Researcher: The target is a DUF305 domain-containing protein from Mesorhizobium.

Target sequence: MIAAALGLAMVLSAPTFAQTNTGAMDHGSMPMGEMTGASKAYMDAMQKMDDEMGAMKMTGKPGVDFAKMMIPHHQSAIDMAKAYLESDEKDPELVKLSNEIVAAQETEIAFLKAWLEKNDQ

Starting binder: MNLSEKIRMFLRAMRRIKRRMRRMRNYLLENGAEKLAELFSRVFEKLMALMEIILMMMRAEERRERRRRSQ

Backbone model:
Amino acid sequence: MIAAALGLAMVLSAPTFAQTNTGAMDHGSMPMGEMTGASKAYMDAMQKMDDEMGAMKMTGKPGVDFAKMMIPHHQSAIDMAKAYLESDEKDPELVKLSNEIVAAQETEIAFLKAWLEKNDQ
Amino acid sequence: MNLSEKIRMFLRAMRRIKRRMRRMRNYLLENGAEKLAELFSRVFEKLMALMEIILMMMRAEERRERRRRSQ
Repeated sequence: MIAAALGLAMVLSAPTFAQTNTGAMDHGSMPMGEMTGASKAYMDAMQKMDDEMGAMKMTGKPGVDFAKMMIPHHQSAIDMAKAYLESDEKDPELVKLSNEIVAAQETEIAFLKAWLEKNDQ
Repeated sequence: MNLSEKIRMFLRAMRRIKRRMRRMRNYLLENGAEKLAELFSRVFEKLMALMEIILMMMRAEERRERRRRSQ
């Protein structure tokens, strides 16, 4: 039951990409002491995810616990991907990856929330 | 907070997230939810890859700042 419901909506088609790529952009006017909007957004997404995952209590129902953990995970990935897309970085493979993350994981969050409304009790 | 400090905070957050994800995976396995544990691992790997790319970009920015200040 739980496995069937989770398999229905989860499409994880984004390629695994662990290659080290260095973007050599020179922004001589960028302030040292403050993060740009993208860097701040990355940190905010990480902190929000850590806070939400740390506050989670296990219910003892594996499907419910999985779904509850996946929502902050997905939201953080979406937030980081959007921040990358709004940055000055223009790597085509990372742009493609970022767009795929946003599209797939927004749909998955909606599914997980609806599933929890029916199954978290 | 300077960029080096923010990179260190990002690394600490990554380690905490990694630990939480491993604990959840083990919990799923201990409760017989092997397909959920596999799905969880695949989703986690994609997030880790994104976080590592972001870290790489933050470190590249830090190196550019150091070069400007060393002139």

Modeller: All structures and binding changes here are computed predictions, not experimental observations.

Researcher: If we swap Y27W and M56L into the starting binder, does it hold the target any differently?

Modeller: Yes, it is predicted to lose hold. Y27, on the binder's first helix, rests against target M58 and D65 and hydrogen-bonds to D65 and the G60 backbone, while second-helix M56 only grazes the target. Tryptophan lacks tyrosine's hydroxyl, which may matter, but the variant has no reliable pose to inspect. The starting binder remains the current lead.

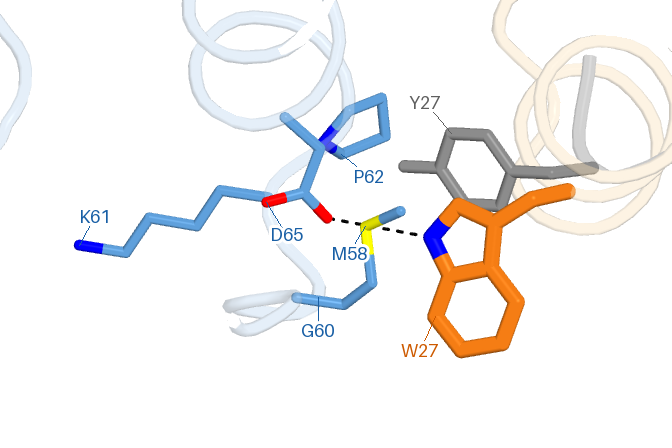
Y27W, with the old side chain gray, the new one orange, and target residues including M58, G60 and D65 blue. The close-ups each come from a single predicted structure, whose polar contacts are dashed; the discussion ignores those that don't recur across predictions.

Researcher: Do L3W and R20D give better affinity than the current lead has?

Modeller: No, poorer predicted affinity. On the first helix, L3 brushes target M35 and R20 forms a salt bridge with target D50. Aspartate could turn that attraction into repulsion, though the pose is uncertain and tryptophan may contribute.

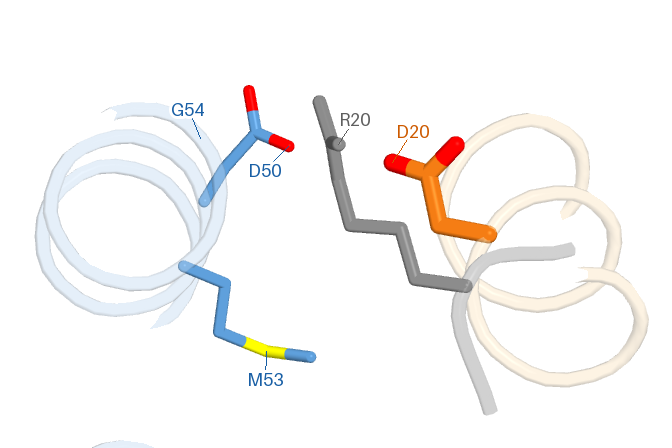
R20D with target D50, M53 and G54.

Researcher: Judge M21F with M56R: does binding drop?

Modeller: No, it holds steady in the model. First-helix M21 lies against target M53 and H73, whereas neither F21 nor R56 keeps a consistent contact. The contacts don't explain why that loss is tolerated. The lead is unchanged.

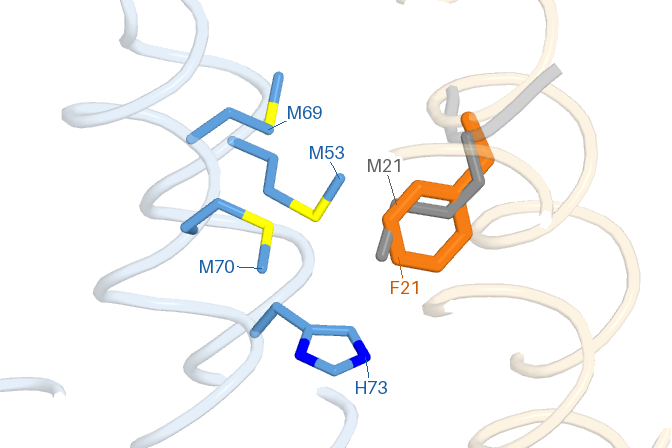
M21F with target M53, M69 and H73.

Researcher: What do A33Q and L47I do to the interaction?

Modeller: They are predicted to loosen it. A33, in the binder's loop, skims target P62, and second-helix L47 nestles against target M49, H73 and A77. Isoleucine branches nearer the backbone and might fit poorly, but without a dependable pose either edit could be responsible.

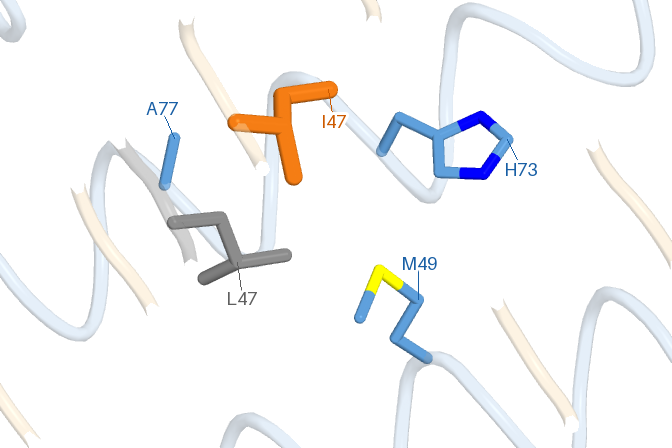
L47I with target M49, H73 and A77.

Researcher: Claim: the R16F, R63N variant and the current lead bind about equally. True or false?

Modeller: True, as predicted. First-helix R16 gives up its salt bridge to target D50, but in a shifted pose F16 touches target G28, M30 and D50, perhaps compensating. Position 63, late in the second helix, loses only a marginal contact. Neither edit is kept.

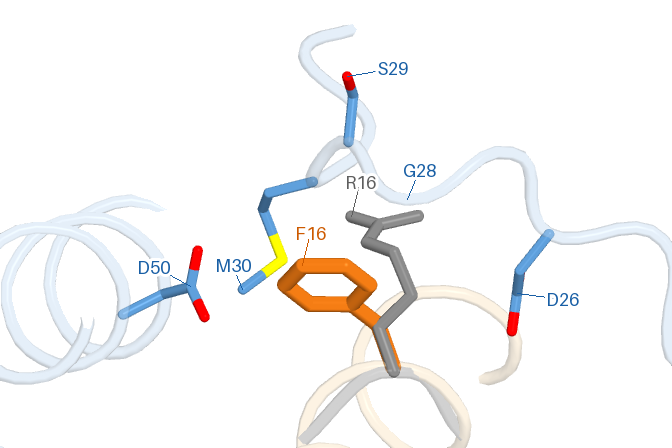
R16F with target G28, M30 and D50, the old binder overlaid on the new pose.

Researcher: Does swapping in K6R change the binder's hold?

Modeller: Not really; the predicted hold is as before. Early in the first helix, K6 leans on target M35. Arginine instead hydrogen-bonds to target S39 as the pose shifts, apparently an even trade, so lysine stays.

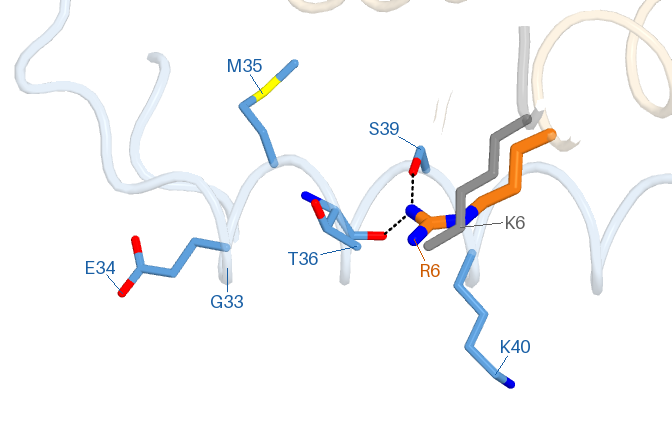
K6R with target M35 and S39.

Researcher: Does pairing Y27W with I53T improve affinity?

Modeller: No, computed affinity is poorer, and no trustworthy pose emerges. Besides losing the Y27 hydroxyl, the binder replaces second-helix I53, which meets target F17 and L94, with a smaller, polar residue. Both W27 variants fare worse, casting suspicion on tryptophan without isolating it.

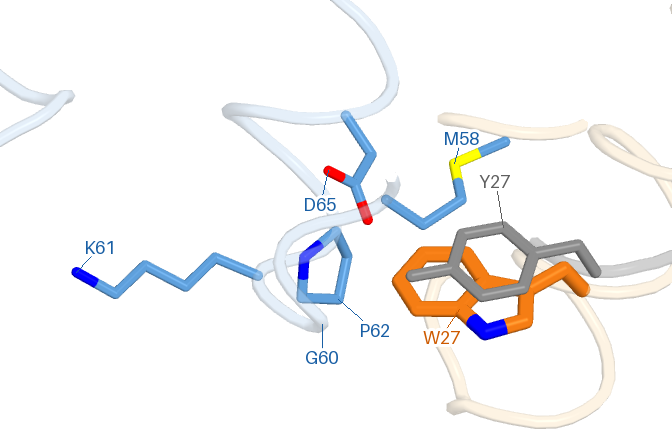
Y27W with target M58, G60 and D65.

Researcher: Judge K6Y: does binding drop?

Modeller: No, predicted binding climbs sharply. Where lysine touched target M35, tyrosine lies along target T36, S39, K40 and M43. Since arginine made no difference, the broad ring's packing against this helix is the likely benefit. This becomes the current lead.

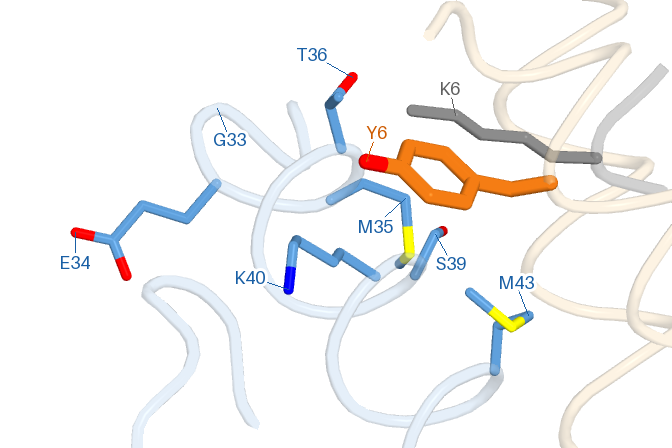
K6Y with target T36, S39, K40 and M43.

Researcher: Say what R16A and I17T do to the interaction.

Modeller: They loosen it in the model. A16 loses the salt bridge and hardly reaches target D50. Its neighbour I17 covered target M49 and D50, but threonine retains only M49. Removing the bridge was tolerated earlier, so reduced hydrophobic packing at 17 may be the cost.

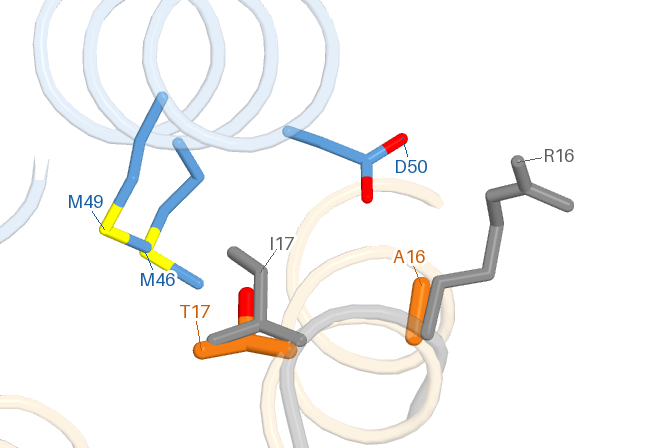
I17T and R16A with target M46, M49 and D50.

Researcher: True or false: R20F with V43E binds about as well as the current lead?

Modeller: False; it is predicted to bind worse. F20 touches target M53 and M69 but forfeits the D50 salt bridge. Second-helix V43 sat against target M10, M70 and H73; glutamate keeps only M70 of that packing and brings its charge near the like-charged target E108. Either edit could hurt.

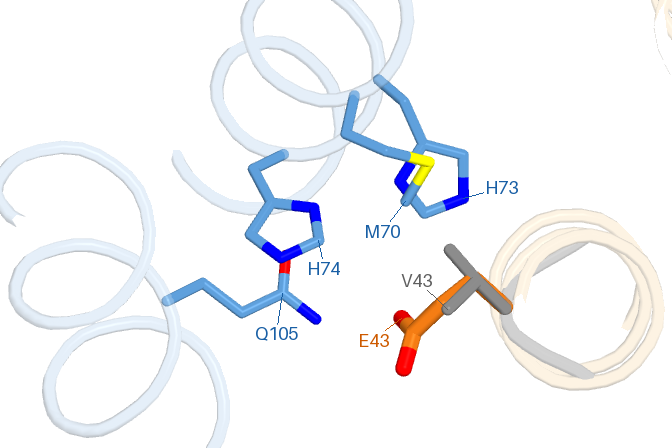
V43E with target M70, H73 and H74, the old binder overlaid on the new pose.

Researcher: With L28E and M56R swapped in, is the hold any different?

Modeller: Yes, the predicted hold is far weaker, with no credible pose. L28, late in the first helix, covers target P62 and F66, while M56 touches target T22. M56R appeared in a neutral candidate earlier, so charge on the nonpolar P62/F66 patch is the likelier problem.

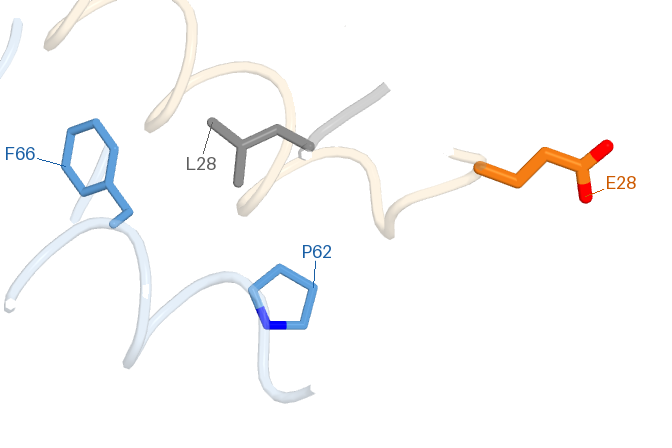
L28E with target P62 and F66, the variant overlaid on the earlier design's pose.

Researcher: Do F40V and M57L give better affinity?

Modeller: Yes, better modelled affinity. Both are on the second helix. V40 keeps target F66 and M69 but releases M70, while L57 adds target L94 to the Y84 contact methionine had. Leucine may suit that hydrophobic spot better, though the edits aren't tested separately. Both join the current lead.

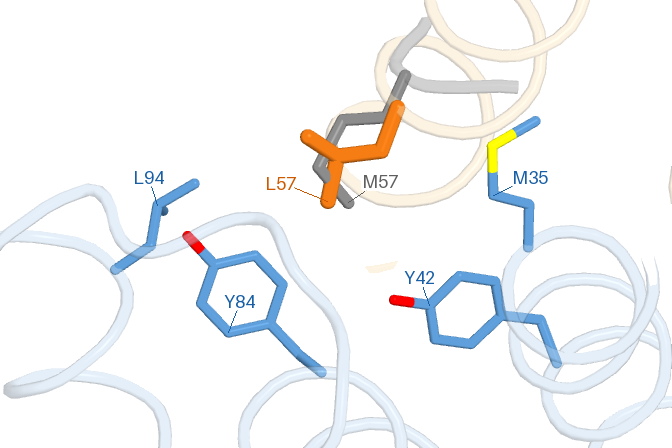
M57L with target Y42, Y84 and L94.

Researcher: Judge R16A with R64K: does binding drop?

Modeller: No, it is expected to hold steady. A16 loses the target D50 salt bridge and a hydrogen bond to target Q47, and K64, near the binder's end, loses arginine's bridge to target E89. Both bridges seem dispensable, which points further toward I17T in the earlier pair. The lead stands.

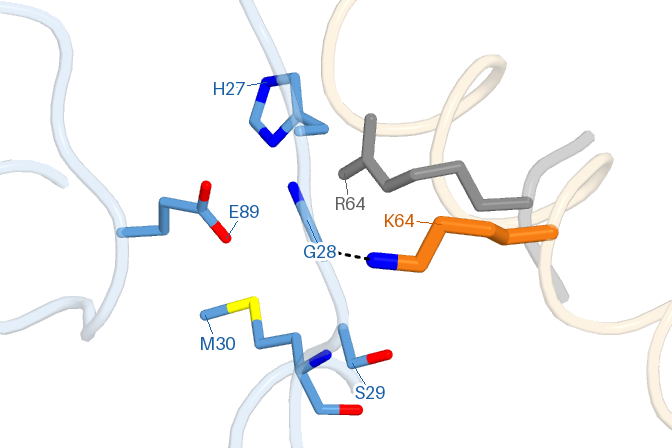
R64K with target M30 and E89.

Researcher: What do F10Y and Y27F do to the interaction?

Modeller: The prediction is that they loosen it. At first-helix position 10, tyrosine keeps target Y42 and M46 but loses M80. F27 still rests on target M58 and D65 but cannot hydrogen-bond to D65 or G60. Removing a useful hydroxyl, or adding one among methionines, could each explain it.

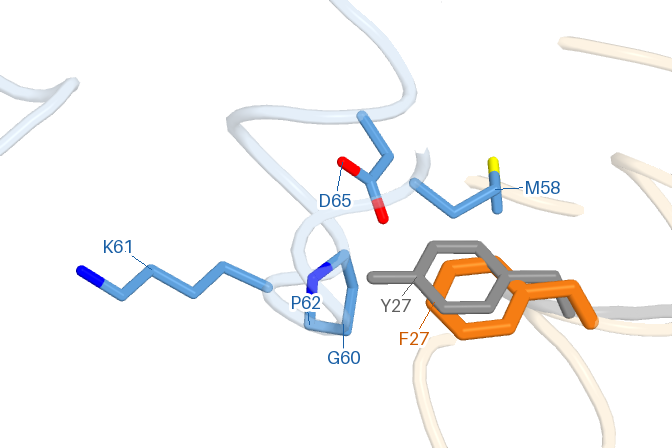
Y27F with target M58, G60 and D65.

Researcher: Claim: L36E and the current lead bind about equally. True or false?

Modeller: False; predicted binding is far worse. L36, early in the second helix, covers target P62 and F66, and glutamate keeps only F66. This lone edit suggests that the patch tolerates negative charge badly, probably because a carboxylate there must shed water without finding a partner.

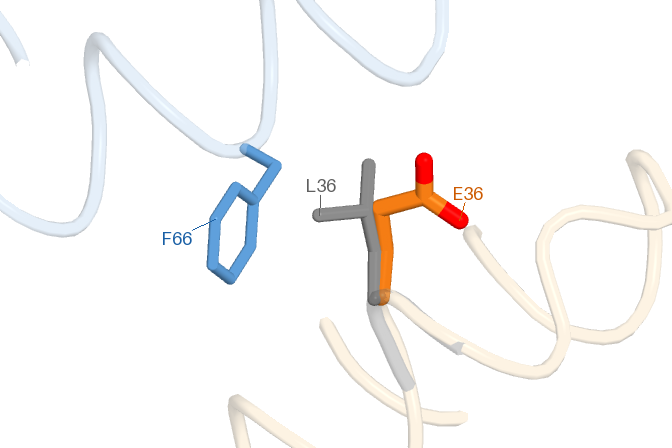
L36E with target F66, the old binder overlaid on the new pose.

Researcher: If we swap in L3I and E30R, does the hold change?

Modeller: Yes, it is predicted to hold on better. I3 settles against target T36 and S39, which leucine only skimmed. Position 30, at the first helix's far end, makes no lasting target contact either way. Closer packing is plausible, but an indirect charge effect is possible too. Both edits enter the current lead.

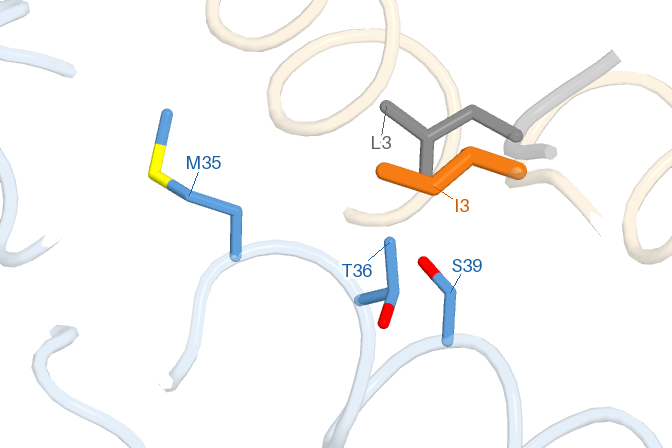
L3I with target T36 and S39.

Researcher: Do V43M and L47Y improve on that affinity?

Modeller: No, predicted affinity is about equal. M43 keeps target M70 and trades H73 for H74. Y47 retains target M49 and H73, adds M46, S76 and A77, and hydrogen-bonds to S76. The extra contacts bring no clear gain, and neither edit is carried forward.

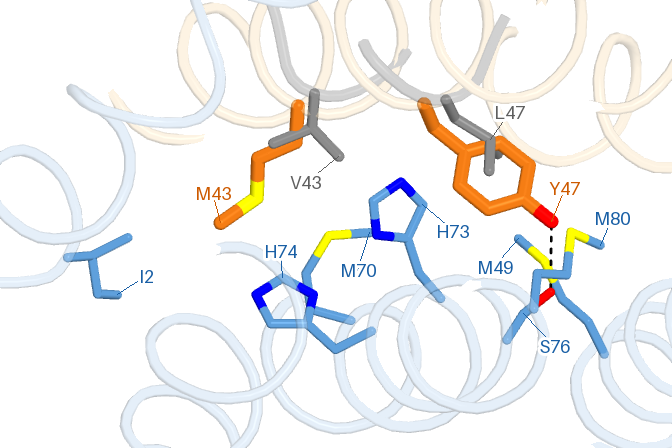
L47Y and V43M with target M49, M70, H73 and S76.

Researcher: Judge Y27N with E65D: does binding drop?

Modeller: Yes, it drops steeply in the model, and the pose is unreliable. Binder E65, near the chain's end, has no persistent contact to lose. Asparagine lacks the ring and reach Y27 uses against target M58 and D65, making it the likelier cause.

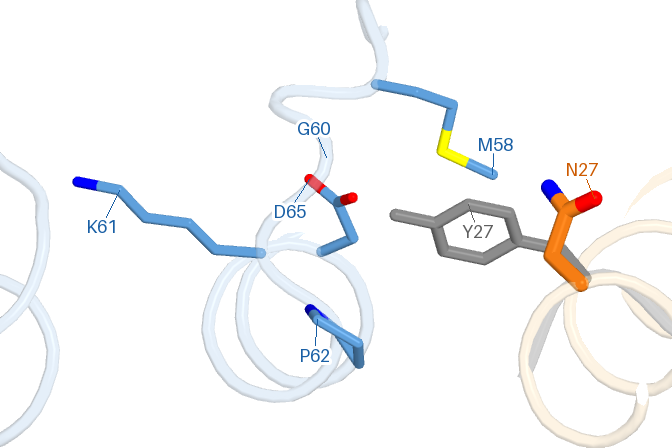
Y27N with target M58 and D65, the variant overlaid on the earlier design's pose.

Researcher: Say what M14R and L50F do to the interaction.

Modeller: They are predicted to tighten it. First-helix R14 touches target M46, as methionine did. On the second helix, F50 keeps leucine's contacts with target A77 and I101 and adds M80, A81 and L97. The ring probably fills this hydrophobic pocket more fully, though R14 may contribute. Both are kept.

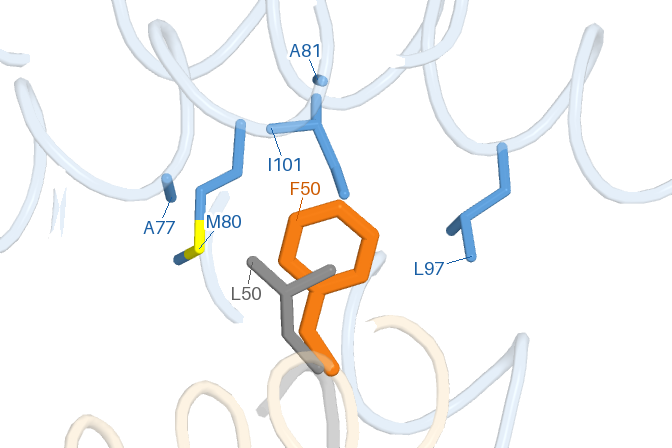
L50F with target A77, M80, A81, L97 and I101.

Researcher: Which design is best overall?

Modeller: That last candidate, carrying L3I, K6Y, M14R, E30R, F40V, L50F and M57L. Its modelled interface is confident, and its predicted binding is far better than the starting binder's.

Final binder: MNISEYIRMFLRARRRIKRRMRRMRNYLLRNGAEKLAELVSRVFEKLMAFMEIILMLMRAEERRERRRRSQ

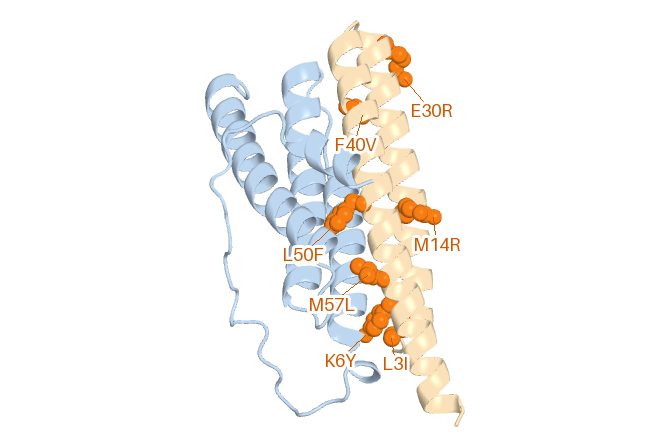
The final complex, target pale blue and binder pale orange, with side chains that differ from the start as orange spheres.

Researcher: What does this target want from a binder?

Modeller: The predictions favor two helices laying mostly nonpolar side chains over its methionine-rich surface. The clearest gain is tyrosine at binder position 6, along target T36 to M43. From paired edits, they also favor isoleucine at 3, phenylalanine at 50 in the target's A77/M80/L97 pocket, and leucine at 57 beside target Y84 and L94, with valine sufficing at 40.

They favor keeping binder F10 and I17 hydrophobic against target M46, and L28 and L36 over target P62 and F66. Binder Y27 seems to need both ring and hydroxyl for target M58 and D65. Binder R20 appears worth keeping opposite target D50, while the salt bridges from 16 and 64 look optional. They disfavor acidic residues at binder positions 20, 28, 43 and, most clearly, 36.